A glutamate in a loop of the target, a bacterial HicB family antitoxin from a type II toxin-antitoxin system, stood out: the starting antibody Fv held it by both side chain and backbone.

Target sequence: MLYRIPLVFTPQPEGGYTVTSPVLPELITEGDTLEEANANVRDALDAVLELYAEQRRPLPAGIAVPAQGEVVWSDSLVPCR

Starting Fv: VH: QVQLVQSGAEVKKPGSSVKVSCKASGGTFNYHILSWVRQAPGQGLEWMGWIIPSYGDTNYAQKFQGRVIITADESSNTAYMELNSLKSEDTAVYYCAKKTHEYSASGGRVTPTMKVIWGQGTMVTVSS VL: DIVLTQTPLSLPVSLGDQASISCRSSQSFPDSYANRRFHWYLQKPGQSPKLLIYKASNRASGVPDRFSGSGSGTDFTLKISRVEAEDLGVYFCSQKNPGLRYTFGAGTKLELK

Here is the predicted structure of the unmutated complex.
Amino acid sequence: MLYRIPLVFTPQPEGGYTVTSPVLPELITEGDTLEEANANVRDALDAVLELYAEQRRPLPAGIAVPAQGEVVWSDSLVPCR
Amino acid sequence: QVQLVQSGAEVKKPGSSVKVSCKASGGTFNYHILSWVRQAPGQGLEWMGWIIPSYGDTNYAQKFQGRVIITADESSNTAYMELNSLKSEDTAVYYCAKKTHEYSASGGRVTPTMKVIWGQGTMVTVSS
Amino acid sequence: DIVLTQTPLSLPVSLGDQASISCRSSQSFPDSYANRRFHWYLQKPGQSPKLLIYKASNRASGVPDRFSGSGSGTDFTLKISRVEAEDLGVYFCSQKNPGLRYTFGAGTKLELK
Repeated sequence: MLYRIPLVFTPQPEGGYTVTSPVLPELITEGDTLEEANANVRDALDAVLELYAEQRRPLPAGIAVPAQGEVVWSDSLVPCR
Repeated sequence: QVQLVQSGAEVKKPGSSVKVSCKASGGTFNYHILSWVRQAPGQGLEWMGWIIPSYGDTNYAQKFQGRVIITADESSNTAYMELNSLKSEDTAVYYCAKKTHEYSASGGRVTPTMKVIWGQGTMVTVSS
Repeated sequence: DIVLTQTPLSLPVSLGDQASISCRSSQSFPDSYANRRFHWYLQKPGQSPKLLIYKASNRASGVPDRFSGSGSGTDFTLKISRVEAEDLGVYFCSQKNPGLRYTFGAGTKLELK
């Protein structure tokens, strides 16, 4: 099962990012670099999904599950080096 | 659990260089910042700089700019701090440190916890 | 550069006393950012520093609830409600600054009278 979770990366004044999701209010993390923030999102998301399962809550509507055999559209943030 | 293990104590003459190592065990550095901090005997903590091991990007405190070189070797999971043109005032314990976060869903909530992992410290003595 | 000024530099106490340590930053930041960047460490003799309070007010793992942090902007305070022998040592404040640069206060030595 694949989930497409929208993320908001808000630059911190000192450097790095705060990361939130408009569809998962419990998903709040950060990182000093973009890559640290992305790694922390994965860990935080695992904990949030565990919370939803523990509470027997349905996942938010609109998290797309791609059809089998079709092209999956995705975005990635990468640093310009 | 990640641990940071540093190289052993060193005694150096003024004008020479020292290279202290910091090895991660039980995990990797990767994209995370690894910082170097020193403490002269009876004195406070002094940030020297950091590295992002995956990229080799560094940031040095102005006091050490031009004398410090921080590097990393991803294949050995080890970072290095080299301090050149040593003076007696460089006598200190040198630490590496790394920030991490832990997340859990216990008790019906997500609880993010910040942690900082410190190496054991490496004494560098600069004397004639 | 940003300077962190700790007061007092030495704090003699009796066990069971309340203790209060202050740290002031030389640069003002909006409250929403200041707390995220401010931390407290404890260093016991012969040991590496240990994170005590992060983001101004959150206790690190394993830190007893007698420790509390507060403040915002430029002024931050660490309080110990009842000092125990294991609390003796040097307390440092720290701040993450723009450009991911770090500073430490000079330290406050908590010691027995």

Structures were modelled, and each verdict of stronger, weaker or unchanged binding came from computation rather than measurement. Numbering is sequential along each chain; H: and L: mark the binder's heavy and light chains, and unprefixed residues belong to the target.

That glutamate, Glu14, met CDR-L1 and CDR-L3. The heavy chain covered an acidic stretch including Asp32, Glu35, Glu36 and Asp43, and reached a nonpolar helical patch at Ala47, Val48 and Leu51. Each step was compared with the current lead, initially the starting Fv.

## Step 1: H:Arg109 and L:Gly99

H:p.Arg109Phe + L:p.Gly99Tyr was expected to reduce affinity greatly. In CDR-H3, H:Arg109 had only grazed Leu51, whereas L:Gly99 in CDR-L3 had made a backbone-to-backbone hydrogen bond with Glu14. The variant could not be placed reliably on the target. Glycine permits tight turns that tyrosine might disrupt, but neither edit was isolated.

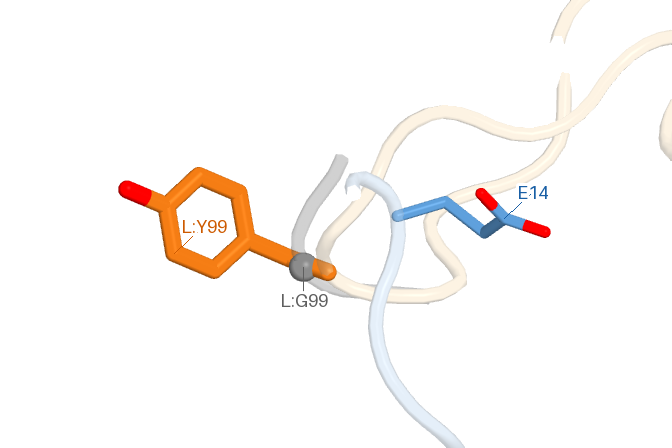
L:p.Gly99Tyr near Glu14, with the variant laid onto the earlier pose; close-ups show old side chains in gray, new ones in orange and target residues in blue. Each close-up shows one of several predicted models, with close polar atoms joined by dashes; the discussion ignores those that don't recur across predictions.

## Step 2: H:Tyr103 and L:Leu100

H:p.Tyr103Thr + L:p.Leu100Pro left predicted affinity about the same. Threonine in CDR-H3 kept the hydrogen bond to Thr29 and the contact with Ala44, but no longer rested against Asp43. Proline, which has no backbone NH, lost leucine's backbone bond to Glu14. New hydrogen bonds elsewhere, including H:His32 to Glu36, may have compensated. Neither edit was kept.

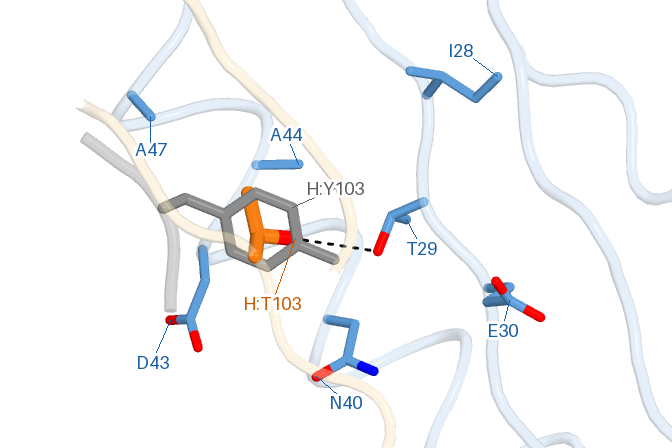
H:p.Tyr103Thr among Thr29, Asp43 and Ala44.

## Step 3: L:Arg36

L:p.Arg36Ser was computed to be unfavorable. This CDR-L1 arginine had lain against Gln12 and formed a salt bridge with Glu14, while serine made no lasting target contact. A short, neutral side chain apparently could not replace arginine's reach and charge, and the edit was dropped.

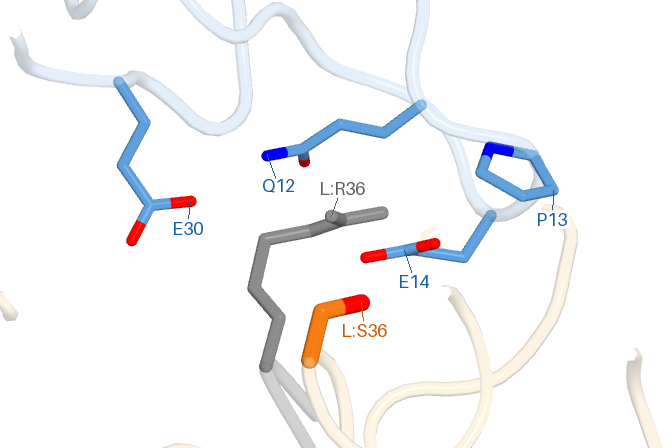
L:p.Arg36Ser near Gln12 and Glu14.

## Step 4: L:Pro98 and L:Gly99

For L:p.Pro98Ser + L:p.Gly99Ser, a large reduction in affinity was predicted. Proline had brushed Pro13 and Glu14 beside the glycine's backbone bond, and the variant had no dependable binding geometry. Both variants lacking L:Gly99 had now behaved this way, suggesting that the loop's shape depended on it, although each carried a second edit.

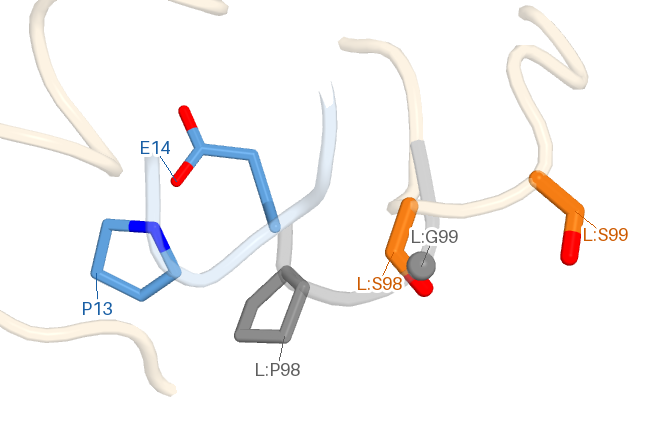
L:p.Pro98Ser + L:p.Gly99Ser beside Pro13 and Glu14.

## Step 5: H:Tyr55

H:p.Tyr55Phe was computed to be neutral. Removing the hydroxyl from this CDR-H2 residue cost the hydrogen bond to Glu35 and the contact with Arg81, but the ring stayed against Glu35. The lost interactions seemed to contribute little, and the current lead stood.

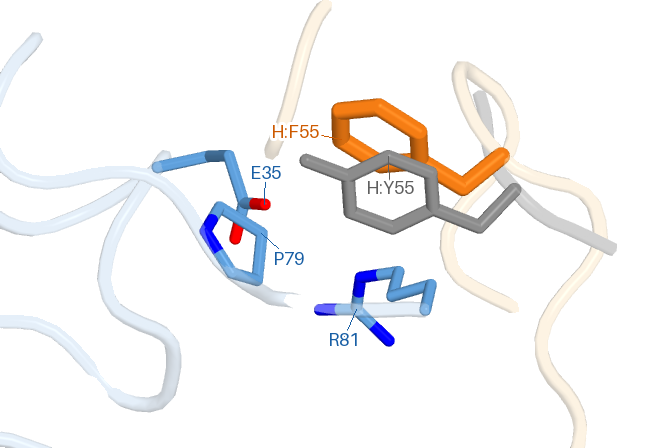
H:p.Tyr55Phe near Glu35 and Arg81.

## Step 6: H:His101 and H:Tyr103

H:p.His101Leu + H:p.Tyr103Val was expected to enhance affinity. Leucine settled against Glu30 and Asn40, which histidine had only skimmed. Valine retained Ala44 but gave up tyrosine's contacts with Thr29 and Asp43, and the L:Lys96 salt bridge to Glu14 disappeared. The closer fit of H:Leu101 may have outweighed these losses, though it was not tested alone. Both edits entered the current lead.

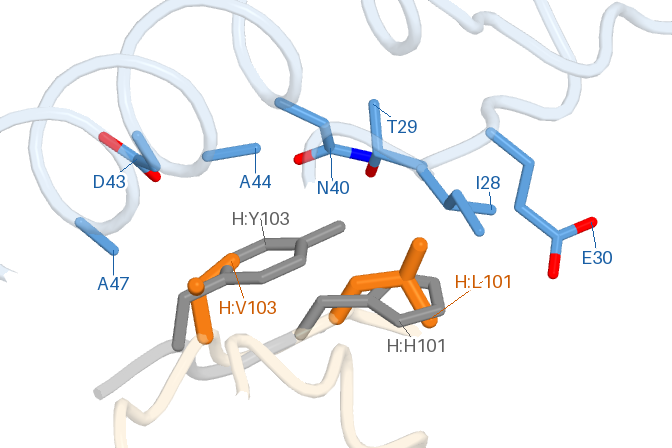
H:p.His101Leu + H:p.Tyr103Val among Thr29, Glu30, Asn40 and Ala44.

## Step 7: H:Val103

H:p.Val103His was computed to be favorable. Where valine had touched only Ala44, histidine also nestled against Thr29, Asn40 and Asp43, hydrogen bonded to Thr29 and Asp43, and bonded to Asp43 through its backbone too. A compact ring able to donate and accept hydrogen bonds probably suited this polar niche between strand and helix. It was carried forward.

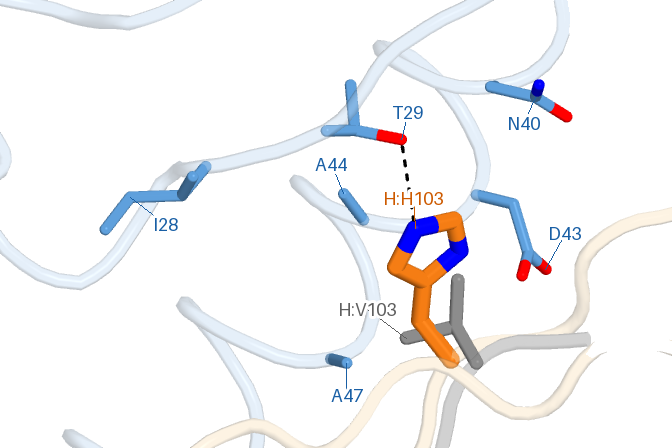
H:p.Val103His among Thr29, Asn40, Asp43 and Ala44.

## Step 8: H:His103 and L:Arg36

With H:p.His103Met + L:p.Arg36Thr, affinity was expected to fall sharply. Methionine still lay against Thr29, Asp43 and Ala44, but made none of histidine's hydrogen bonds. Threonine lost contact with Gln12 and Glu14, as serine had, although neighboring L:Arg37 gained a salt bridge to Glu14. Both losses plausibly contributed, and the pair was discarded.

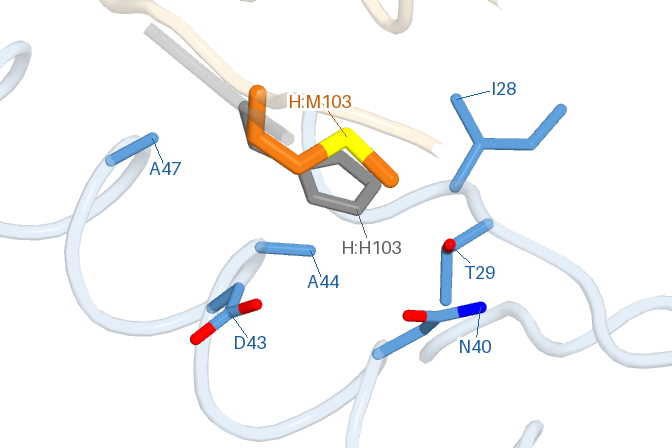
H:p.His103Met among Thr29, Asp43 and Ala44.

## Step 9: H:His32 and H:His103

H:p.His32Tyr + H:p.His103Tyr was computed to be unfavorable. In CDR-H1, tyrosine preserved histidine's contact with Glu36. The restored H:Tyr103 bonded to Thr29 but lacked the hydrogen bonds to Asp43, and both it and H:Leu101 lost touch with Asn40. The contacts pointed to H:103 as the likelier cause, and both histidines stayed.

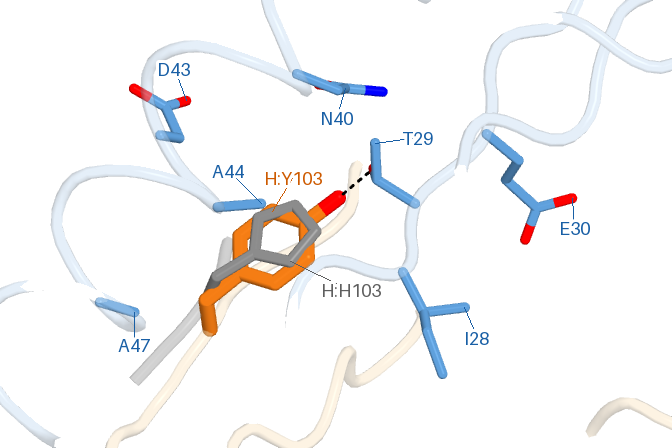
H:p.His103Tyr among Thr29, Asn40, Asp43 and Ala44.

## Step 10: H:Glu102 and H:Arg109

An enhancement of affinity was predicted for H:p.Glu102Lys + H:p.Arg109Gly. The CDR-H3 glutamate had sat at the edge of Asp43, a like charge, whereas lysine formed a salt bridge with it. Glycine, like arginine, only grazed Leu51. The charge reversal was the more natural explanation, though a change in loop flexibility could not be excluded. The pair joined the current lead.

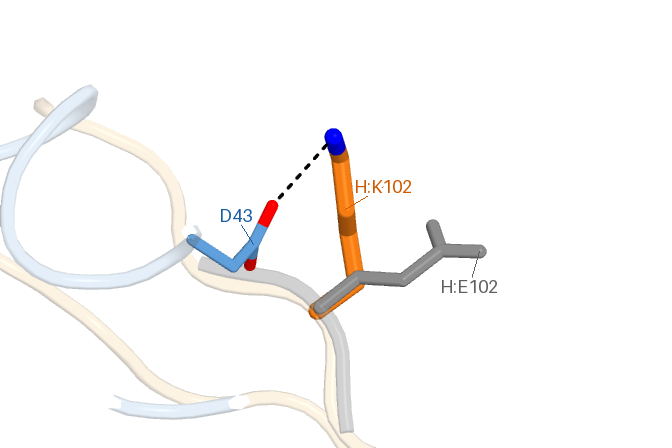
H:p.Glu102Lys beside Asp43.

## Step 11: L:Tyr33 and L:Leu100

L:p.Tyr33Phe + L:p.Leu100Thr made no appreciable difference to computed affinity. Phenylalanine in CDR-L1 lost tyrosine's contact with Pro13. Threonine kept the backbone bond to Glu14 and traded leucine's packing against Glu14 and Gly15 for a hydrogen bond to the Asp32 backbone. Gains and losses may have balanced; neither edit was adopted.

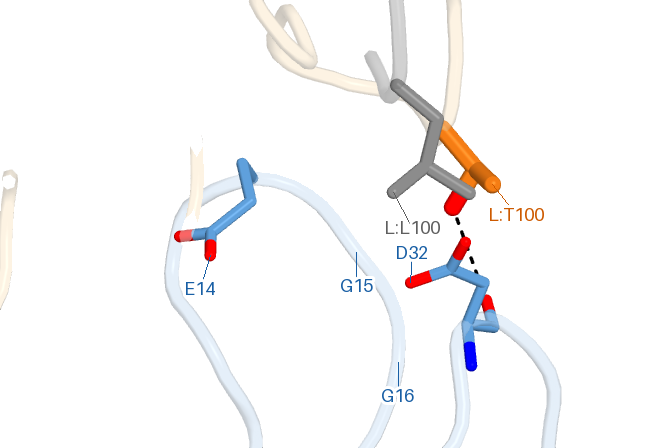
L:p.Leu100Thr near Glu14, Gly15 and Asp32.

## Step 12: L:Tyr33

L:p.Tyr33Leu was likewise expected to preserve affinity. Leucine also lost steady contact with Pro13, while L:Arg37 again gained a salt bridge to Glu14. The ring's contact with Pro13 therefore appeared dispensable, or readily compensated, and the current lead was unchanged.

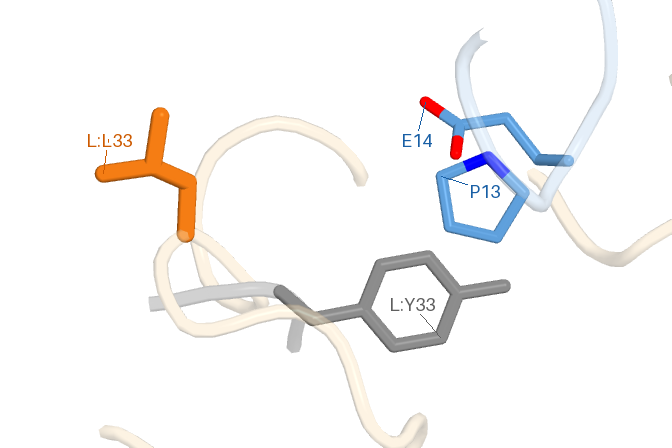
L:p.Tyr33Leu near Pro13 and Glu14.

## Step 13: H:Val110

H:p.Val110Ser was computed to be strongly unfavorable. This CDR-H3 valine had fitted against Ala47, Val48 and Leu51; serine left that patch and made only glancing contact with Glu26 and Ile28. A small polar group probably could not replace the burial of nonpolar surface, so valine stayed.

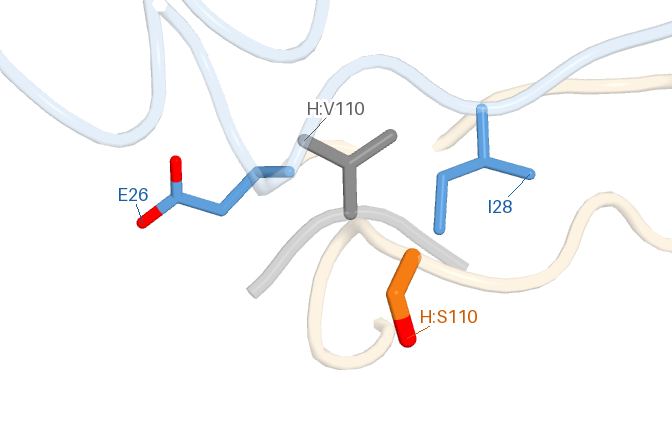
H:p.Val110Ser near Glu26 and Ile28, with the old binder laid onto the new pose.

## Step 14: H:Gly109 and H:Val110

H:p.Gly109Gln + H:p.Val110Leu was expected to reduce affinity. Glutamine remained peripheral to Leu51, like glycine. Leucine kept Ala47 and Val48 but lost Leu51, hinting that the patch favored valine's shape as well as its hydrophobicity. The edits were not separated, and both were set aside.

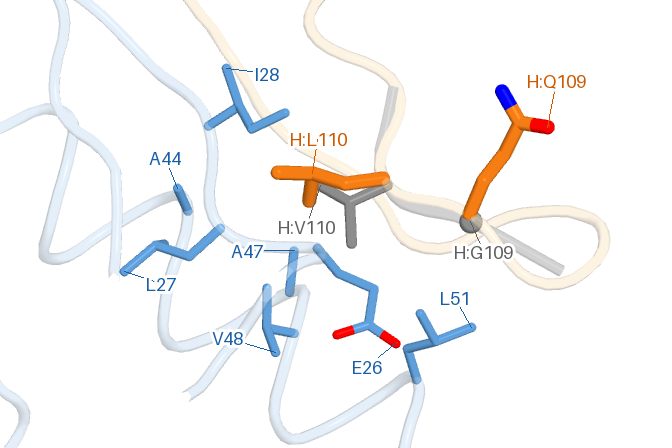
H:p.Gly109Gln + H:p.Val110Leu near Ala47, Val48 and Leu51.

## Step 15: L:Leu100

Predicted affinity held steady with L:p.Leu100Ser. Serine gave up leucine's packing against Glu14, Gly15 and Asp32, but kept the backbone bond to Glu14 and added one to the Asp32 backbone. L:Lys96 gained hydrogen bonds to Gln12 and Gly15. Polar contacts apparently could substitute for packing here, without improving on the current lead.

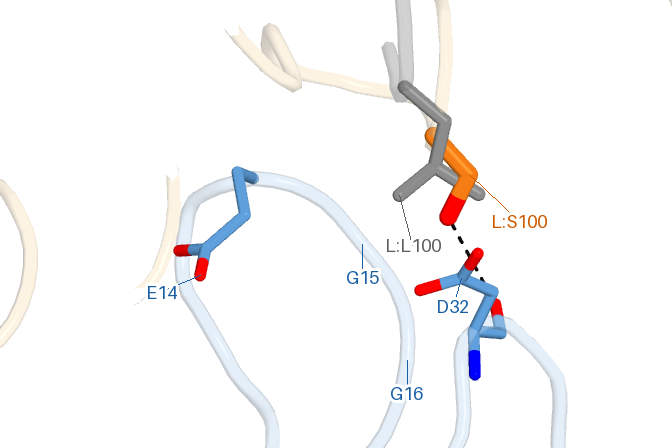
L:p.Leu100Ser near Glu14, Gly15 and Asp32.

## Step 16: H:Tyr31 and H:Gly109

H:p.Tyr31Asn + H:p.Gly109Met was computed to be neutral. Asparagine in CDR-H1 stayed against Glu35 but lost the backbone hydrogen bond to Thr33, and methionine merely brushed Leu51. L:Lys96 regained its Glu14 salt bridge, perhaps offsetting the loss. The pair was not kept, but tolerance of a long side chain at H:109 made H:Leu110 the likelier liability in step 14.

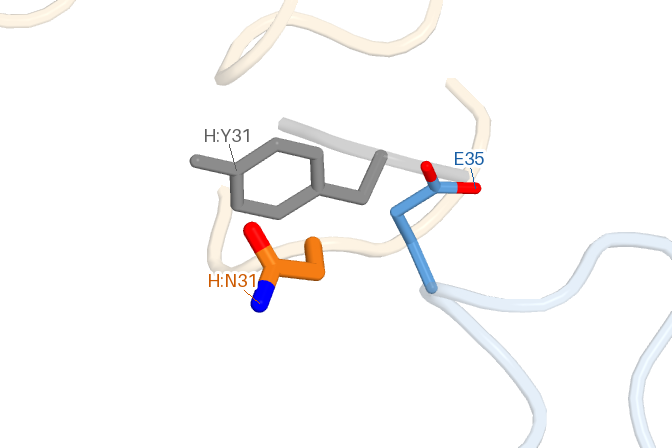
H:p.Tyr31Asn beside Glu35.

## Step 17: H:His32

H:p.His32Tyr was expected to leave affinity essentially unchanged. Either ring rested against Glu36, and histidine was retained. Tested alone, this edit supported the inference that the decline in step 9 came from replacing H:His103.

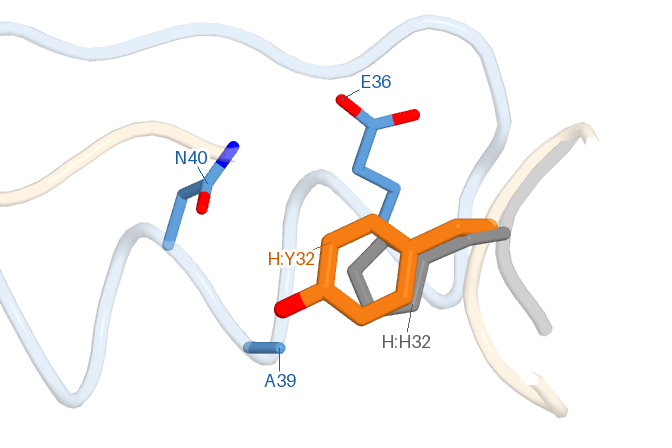
H:p.His32Tyr near Glu36 and Asn40.

## The resulting design

The best design was the lead from step 10, carrying H:p.His101Leu + H:p.Glu102Lys + H:p.Tyr103His + H:p.Arg109Gly, all in CDR-H3. Its interface was modelled with confidence, and it was expected to enhance affinity greatly over the starting Fv.

Final Fv: VH: QVQLVQSGAEVKKPGSSVKVSCKASGGTFNYHILSWVRQAPGQGLEWMGWIIPSYGDTNYAQKFQGRVIITADESSNTAYMELNSLKSEDTAVYYCAKKTLKHSASGGGVTPTMKVIWGQGTMVTVSS VL: DIVLTQTPLSLPVSLGDQASISCRSSQSFPDSYANRRFHWYLQKPGQSPKLLIYKASNRASGVPDRFSGSGSGTDFTLKISRVEAEDLGVYFCSQKNPGLRYTFGAGTKLELK

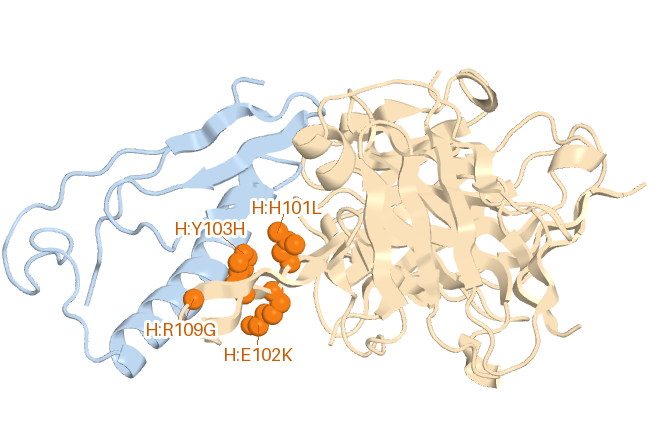
The whole final complex, with the target in pale blue, the binder in pale orange and side chains that differ from the start as orange spheres.

## What the target wanted

The predictions favored positive charges facing this acidic surface. L:Arg36 at Glu14 had direct support from a single edit, and H:Lys102 at Asp43 arrived in a favorable pair. H:Lys99 with Asp32 and Glu36, L:Lys55 with Glu30, and L:Lys96 with Asp32 followed the same pattern but were never edited.

In CDR-H3, the predictions favored histidine at H:103, hydrogen bonding to Thr29 and Asp43, and a compact hydrophobic valine at H:110 against Ala47, Val48 and Leu51. Leucine at H:101 beside Asn40 looked helpful, though its effect was never isolated. H:31, H:32, H:55, H:109, L:33 and L:100 each tolerated some substitution.

The predictions argued against short neutral residues at L:36, serine at H:110 and, on evidence from paired edits, a glutamate facing Asp43, leucine at H:110 or any disturbance of the L:Pro98–L:Gly99 segment that met the backbone of Glu14.